A nanobody against an Asp23/Gls24 family protein

A tyrosine stood on a strand of the target, an Asp23/Gls24 family envelope stress response protein from Mycoplasmopsis pulmonis, offering both an aromatic face and a hydroxyl group. The starting nanobody met this strand and a neighboring helix. All structures and binding effects described here came from computer models of the interface, and none was measured.

Target sequence: MAFILGKIKNKLGENSMENLKLDIINNLKNIIGFCSLTNIDLSEAFAKKVNENKWNELILIETNEKQVSIKFALIVMDSIRLDFIMKSIKASIKNILSSYSLTIKTLDIYVRGVSCDKK

Starting nanobody sequence: DVQLVESGGGLVQPGGSLRLSCAASGRTYLILSSGWFRQAPGKAREFVVAINSFSNPNDAVSLEGRFTISRDNAKNTVYLQINSLRPEDTAVYYCASTSAYSTSGLPDPDFYDYWGQGTLVTVSS

A model of the two together, with the target as the first chain:
């Protein structure tokens, strides 16, 4: 019993973390209203789309036992309601975490831009 | 840019109630969370109540149950209801908002990008 919990912790090493990030990224691309991940530290005036092959660096994930803390910033479509987008993302992440036997400890989502079709 | 303006402060008697207003203007569609903080003279700024926008009021985070938060989306206005007022509630009350959703960051003043000028509430003794 206790050894199983230890294995769960070890399963979230660097390779398992990369797989979790990739799963989140792949599901985010299917969310209506999602446009791009972006740099959380840039102000809205400077935030812009980032090339997809750098997106794994833009999702911050920390784990503690069976719980995860996730933080990232988005550019979204201004024609789609923000509450619909946020609800969809939360549901997607909760579902992905369930497949890893994980639950959300914290989830922080920043919106840094609202025009996918404008530069 | 988002601008926030508080109103509704004033002198009130202990045991009374007060509703503060926070009117937002500018790019208000970016507001994903809103909150209220307060600062008494000589004290640190203290969290009062906050909510992610579009959440049920029951999902608000509050210092105490006598503080409640509500929104009027048509007016882009957030309200703080203070019930059972006490002399220790005397403070400048600040409205805050930001373009972020958070499950646990709402009490942290560093989470918020936009702040109003504050409105003074004085509870007589």
């Amino acid at each position: 019993m206790a050894f199983i919990l230890g294995k769960i912790k070890n399963k979230l090493g660097e390779n398992s973390m990369e797989n979790l990030k990739l799963d989140i990224i792949n599901n985010l691309k299917n969310i209506i209203g999602f446009c791009s991940l972006t740099n959380i530290d840039l102000s809205e005036a400077f935030a812009k789309k980032v090339n997809e092959n750098k997106w794994n660096e833009l999702i911050l994930i920390e784990t503690n036992e069976k719980q995860v803390s996730i933080k990232f910033a988005l550019i979204v479509m201004d024609s789609i309601r923000l509450d619909f987008i946020m609800k969809s993302i939360k549901a997607s992440i909760k579902n992905i975490l369930s497949s890893y036997s994980l639950t959300i400890k914290t989830l922080d989502i920043y919106v840094r831009g609202v025009s996918c079709d404008k530069k | 840019d988002v601008q926030l303006v508080e109103s509704g402060g004033g002198l009130v008697q202990p045991g009374g109630s007060l509703r503060l207003s926070c009117a937002a203007s500018g790019r208000t569609y970016l507001i994903l969370s809103s909150g209220w903080f307060r600062q008494a003279p000589g004290k640190a700024r203290e969290f009062v109540v906050a909510i992610n926008s579009f959440s049920n009021p029951n999902d608000a985070v509050s210092l105490e149950g006598r503080f409640t938060i509500s929104r009027d989306n048509a007016k882009n206005t957030v309200y703080l209801q203070i019930n059972s007022l006490r002399p220790e509630d005397t403070a400048v009350y600040y409205c805050a908002s930001t373009s972020a959703y958070s499950t646990s960051g709402l009490p942290d003043p560093d989470f918020y990008d936009y702040w109003g000028q504050g409105t003074l509430v004085t509870v007589s003794s």

Residues are numbered sequentially along each chain, without an antibody numbering scheme. The nanobody's CDR3 loop ran beside the target strand, pairing backbone to backbone with Leu107, Ile109 and Val111, while its Ala100 and Phe111 rested against that tyrosine, Tyr110. CDR1 and CDR2 reached the target helix around Leu82, Asp83 and Met86. Each design made one nanobody substitution in the running best, initially the starting sequence.

A100I, in CDR3, was expected to hurt binding. Isoleucine touched target Tyr110 as alanine had. Nearby, the nanobody's Tyr101 gained contact with target Met86, but its Ser99 lost a hydrogen bond to the Val111 backbone and its Thr103 stopped leaning on Leu107. The branched side chain may have nudged the loop out of place.

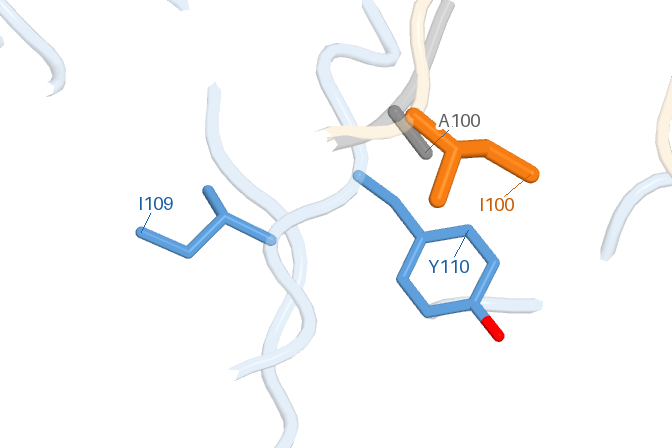
A100I beside target Ile109 and Tyr110, with the old side chain in gray, the new one in orange and target residues in blue. Here and below, any dashes link polar atoms that lie close in one sampled model; the discussion ignores those that don't recur across predictions.

For Y101R, at the next CDR3 position, the predicted effect was strongly negative. Tyrosine had lain against target Leu107 and Ile109, paired with the Ile109 backbone and hydrogen bonded to Lys90. With arginine, no reliable bound arrangement emerged. A positive charge probably suited neither the hydrophobic surface nor the neighboring lysine.

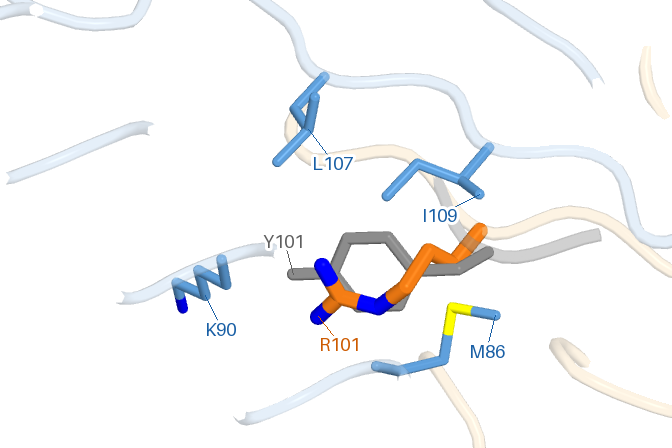
Y101R with target Met86, Lys90, Leu107 and Ile109.

A100Y was predicted to be very damaging. Alanine had fitted against target Tyr110, whereas the tyrosine variant could not be placed on the target with confidence. Together with the isoleucine result, this suggested little room beside the paired strands.

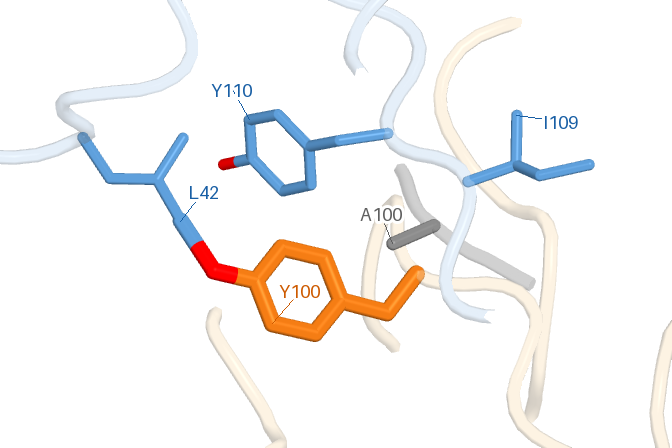
A100Y with target Leu42, Ile109 and Tyr110.

D113W, late in CDR3, was predicted to diminish binding. Aspartate had made no lasting contact, while tryptophan reached target Leu42 and Arg112. These added contacts did not explain the decline, although losing a negative charge near the arginine may have contributed.

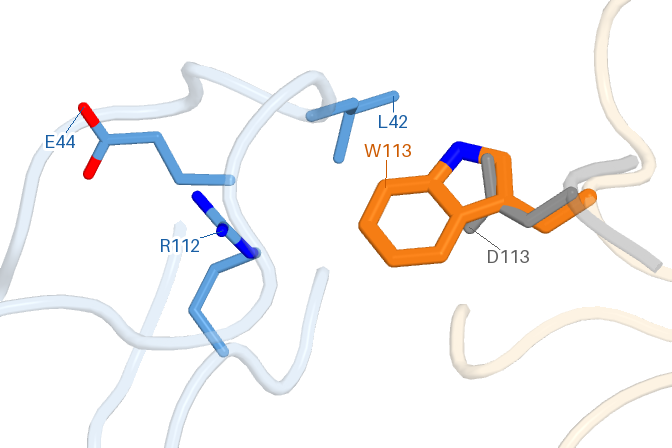
D113W with target Leu42, Glu44 and Arg112.

S99F, in CDR3, was predicted to boost binding. Phenylalanine kept the backbone pairing with target Val111 but gave up the hydrogen bond from the serine side chain. No new contact accounted for the gain. Aromatic residues favor extended backbones, so the ring may have steadied this stretch of the loop. The design became the running best.

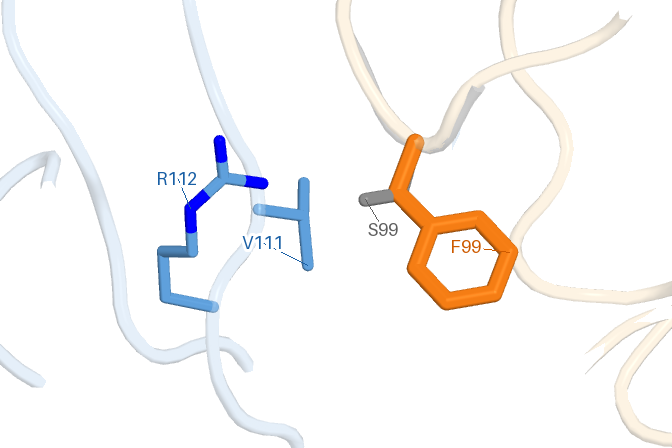
S99F with target Val111 and Arg112.

S53W, in CDR2, was predicted to be tolerated, with essentially no change. Neither serine nor tryptophan engaged the target consistently, so the extra bulk apparently had nothing to act on. Serine was retained.

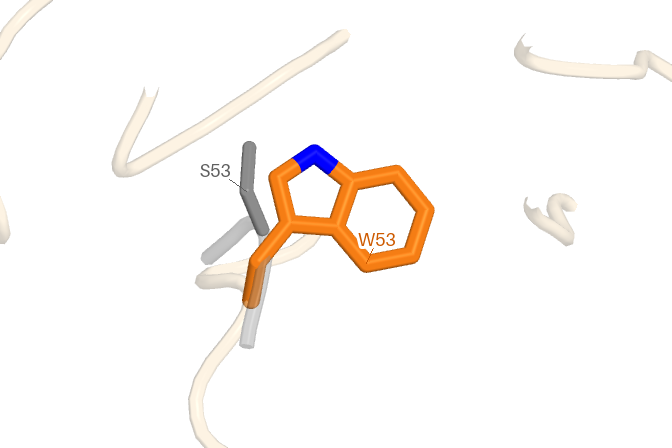
S53W, with no target residue near enough to be drawn.

The predicted effect of L32V, in CDR1, was negative. Leucine had spanned target Leu82, Met86 and Val111, a hydrophobic patch joining helix and strand. Valine reached only Leu82. Although equally nonpolar, it seemed too short to cover the patch.

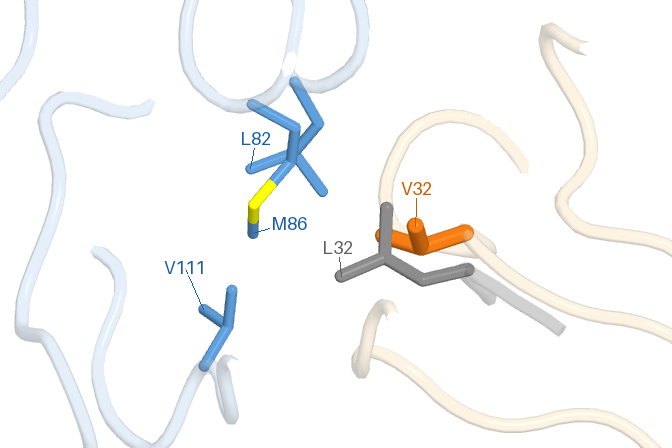
L32V with target Leu82, Met86 and Val111.

S55E, in CDR2, was expected to help. Serine had formed no persistent contact, but glutamate made a salt bridge with Lys90 on the target helix, and the nanobody's Tyr101 now also lay against that lysine. Pairing the charged tip while a ring covered the hydrocarbon stem plausibly suited both parts of the lysine. Glu55 joined Phe99 in the running best.

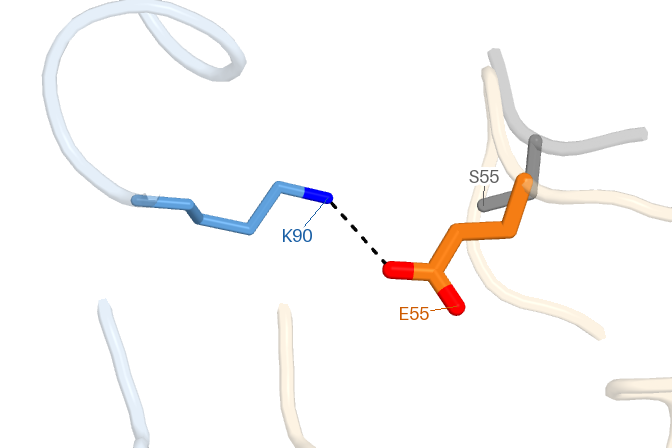
S55E with target Lys90.

S102A, in CDR3, was predicted to diminish binding sharply. The serine hydroxyl had hydrogen bonded to target Asp108, whereas alanine only grazed Leu107 and Asp108. Since the two side chains differ by just that hydroxyl, the aspartate appeared to need a hydrogen bond donor here.

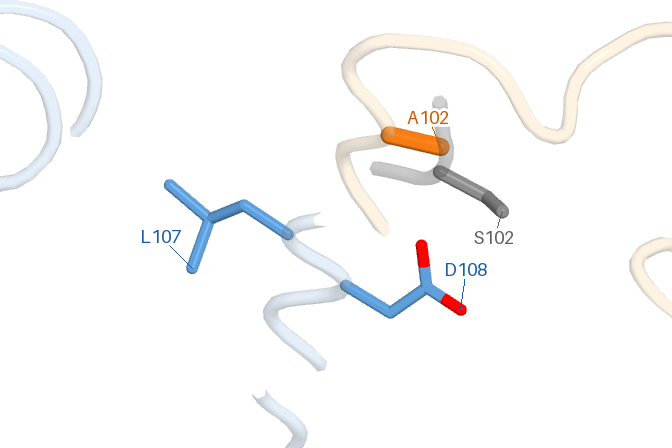
S102A with target Leu107 and Asp108.

The predicted effect of T103S, one step along CDR3, was neutral. Serine preserved the hydrogen bonds that threonine's backbone and side chain had made to the backbone of target Leu107, losing only the nonpolar contact with that residue. The methyl group therefore seemed dispensable, though threonine stayed in the running best.

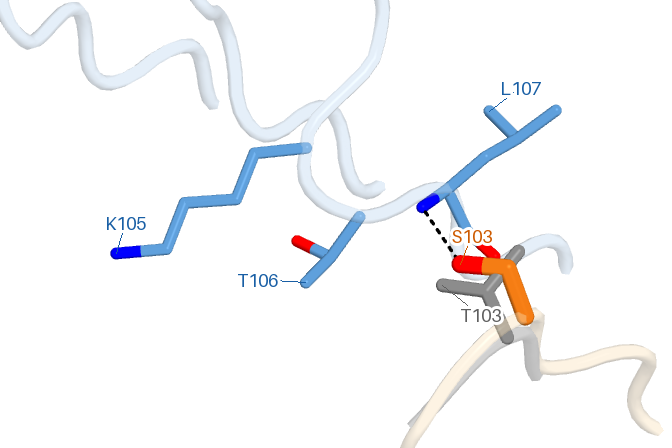
T103S with target Lys105, Thr106 and Leu107.

G105R, also in CDR3, was predicted to be advantageous. Glycine had no stable contact with the target. Arginine hydrogen bonded to Tyr110, and the nanobody's Ser104 settled back against target Thr106, as in the starting design. The gain could have come from these contacts or from stiffening the loop by replacing glycine. Arg105 was carried forward.

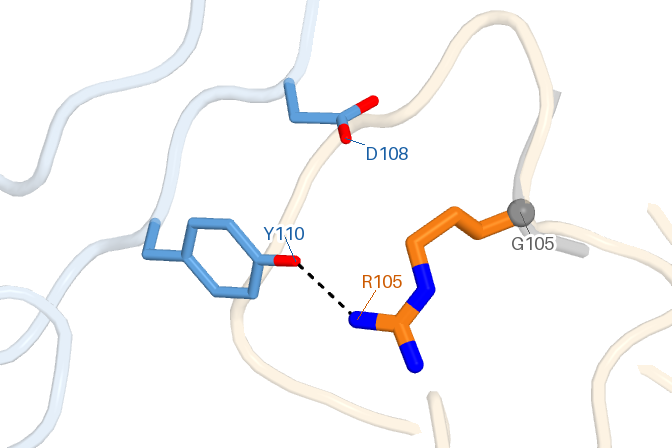
G105R with target Asp108 and Tyr110.

Y101D was expected to hurt binding severely. In the running best, this CDR3 tyrosine lay against target Met86, Lys90 and Leu107. Aspartate kept only the Met86 contact and the backbone bond to Ile109. Elsewhere, the nanobody's Phe54 slid from Leu82 and Asp83 toward Met86 and Lys90, its Ser53 met Asp83, and its Phe111 left Tyr110. With both charges faring badly at position 101, the broad, uncharged ring was probably what mattered.

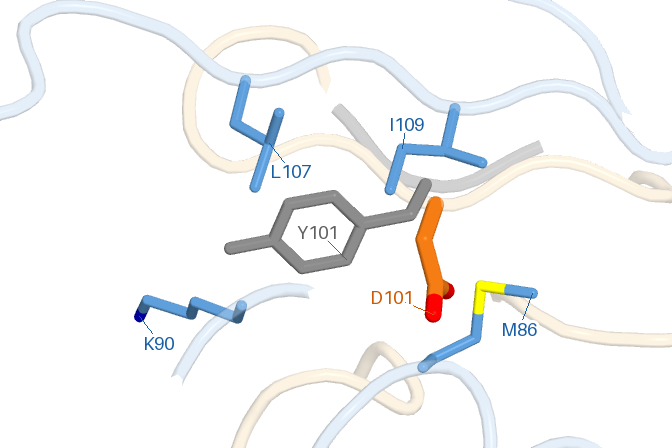
Y101D with target Met86, Lys90, Leu107 and Ile109.

T103E was predicted to be highly damaging. Glutamate formed a salt bridge with target Lys90 and kept the backbone pairing with Leu107, but lost threonine's side-chain hydrogen bond and nonpolar contact there. The nanobody's Tyr101 gained a hydrogen bond to Lys90, while its Phe54 shifted from Leu82 to Met86 and Lys87. Because serine had been tolerated, the likely costs were the missing hydroxyl and a long, charged side chain displacing the binder. A second acid for a lysine already paired with Glu55 may have added little.

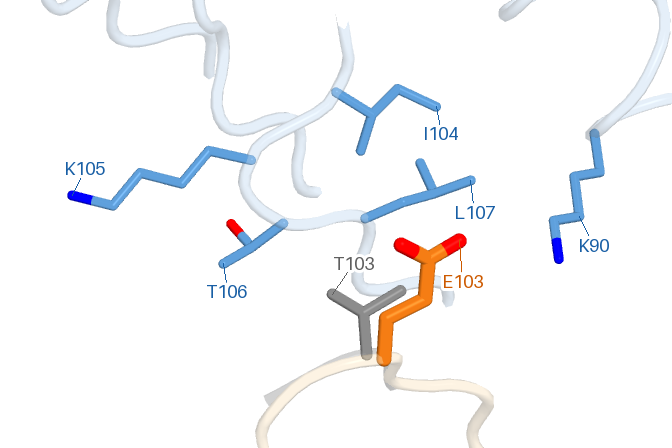
T103E with target Lys90, Ile104, Lys105, Thr106 and Leu107.

R105L was expected to make little difference. Leucine exchanged arginine's hydrogen bond to target Tyr110 for contact with Asp108. This implied that the earlier gain required neither that bond nor a positive charge, and might have come from having a substantial side chain in place of glycine. Arginine remained.

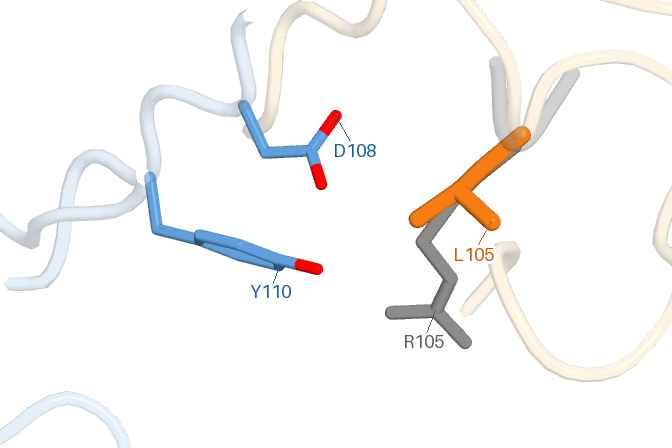
R105L with target Asp108 and Tyr110.

Y29R, in CDR1, left predicted binding about where it was. Tyrosine, which had touched target Val114 at the start, by now rested on Asp78 in a target loop. Arginine merely brushed Asp78, Ile80 and Leu82, forming no salt bridge. The position seemed to contribute little, and tyrosine was kept.

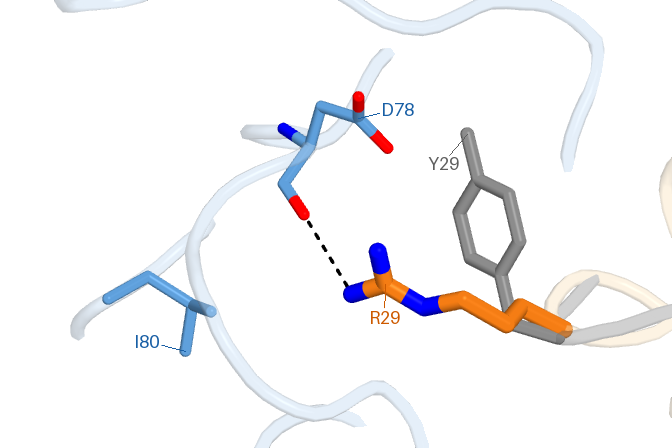
Y29R with target Asp78 and Ile80.

F99Y was predicted to be tolerated, without a clear gain or loss. Both residues paired with the backbone of target Val111, and the added hydroxyl found no partner there. Either aromatic ring appeared to serve, and phenylalanine stayed.

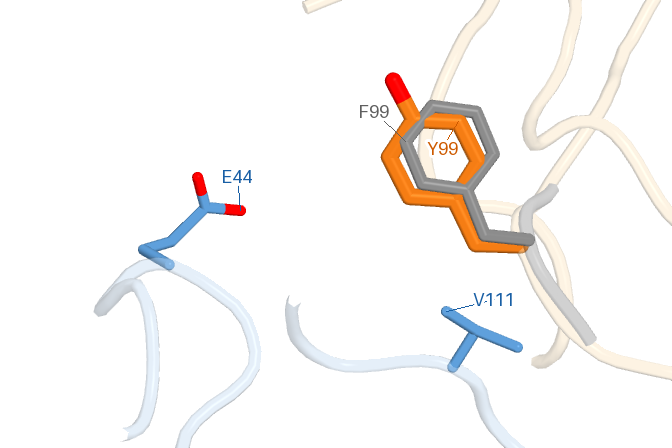
F99Y with target Glu44 and Val111.

The best design overall combined S55E, S99F and G105R. It was predicted to bind far better than the starting nanobody, and its interface was modelled with confidence.

Final nanobody sequence: DVQLVESGGGLVQPGGSLRLSCAASGRTYLILSSGWFRQAPGKAREFVVAINSFENPNDAVSLEGRFTISRDNAKNTVYLQINSLRPEDTAVYYCASTFAYSTSRLPDPDFYDYWGQGTLVTVSS

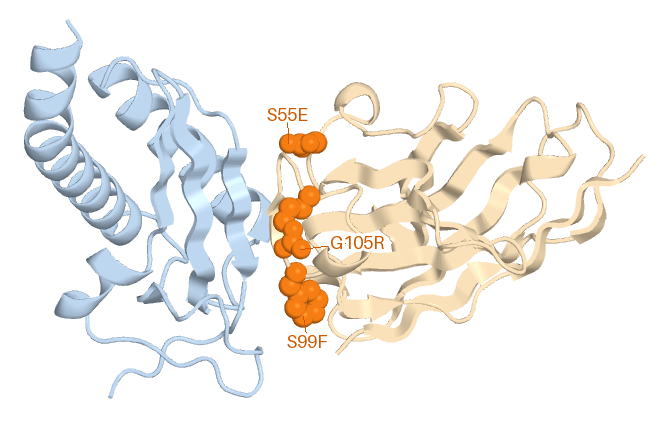
The final complex, with the target in pale blue, the nanobody in pale orange and the side chains that differ from the start as orange spheres.

The predictions favored a binder whose CDR3 paired with the target strand at Leu107, Ile109 and Val111. Along that loop they preferred an aromatic residue at 99, a small one at 100 against target Tyr110, and tyrosine at 101 across Met86, Lys90 and Leu107. Small hydroxyl side chains suited 102, facing target Asp108, and 103, facing the Leu107 backbone. At 105, arginine improved on glycine and leucine did about as well. On the helix side, the models favored leucine at 32 to cover target Leu82 and Met86, and glutamate at 55 to pair with Lys90. The binder's positions 29 and 53 were indifferent to the substitutions tried.

The predictions argued against bulk at 100, either charge at 101, loss of the hydroxyl at 102, glutamate at 103, a shorter side chain at 32 and tryptophan at 113. A new salt bridge to target Lys90 was favored when it came from a previously idle position and left the hydrogen bonds along the strand intact.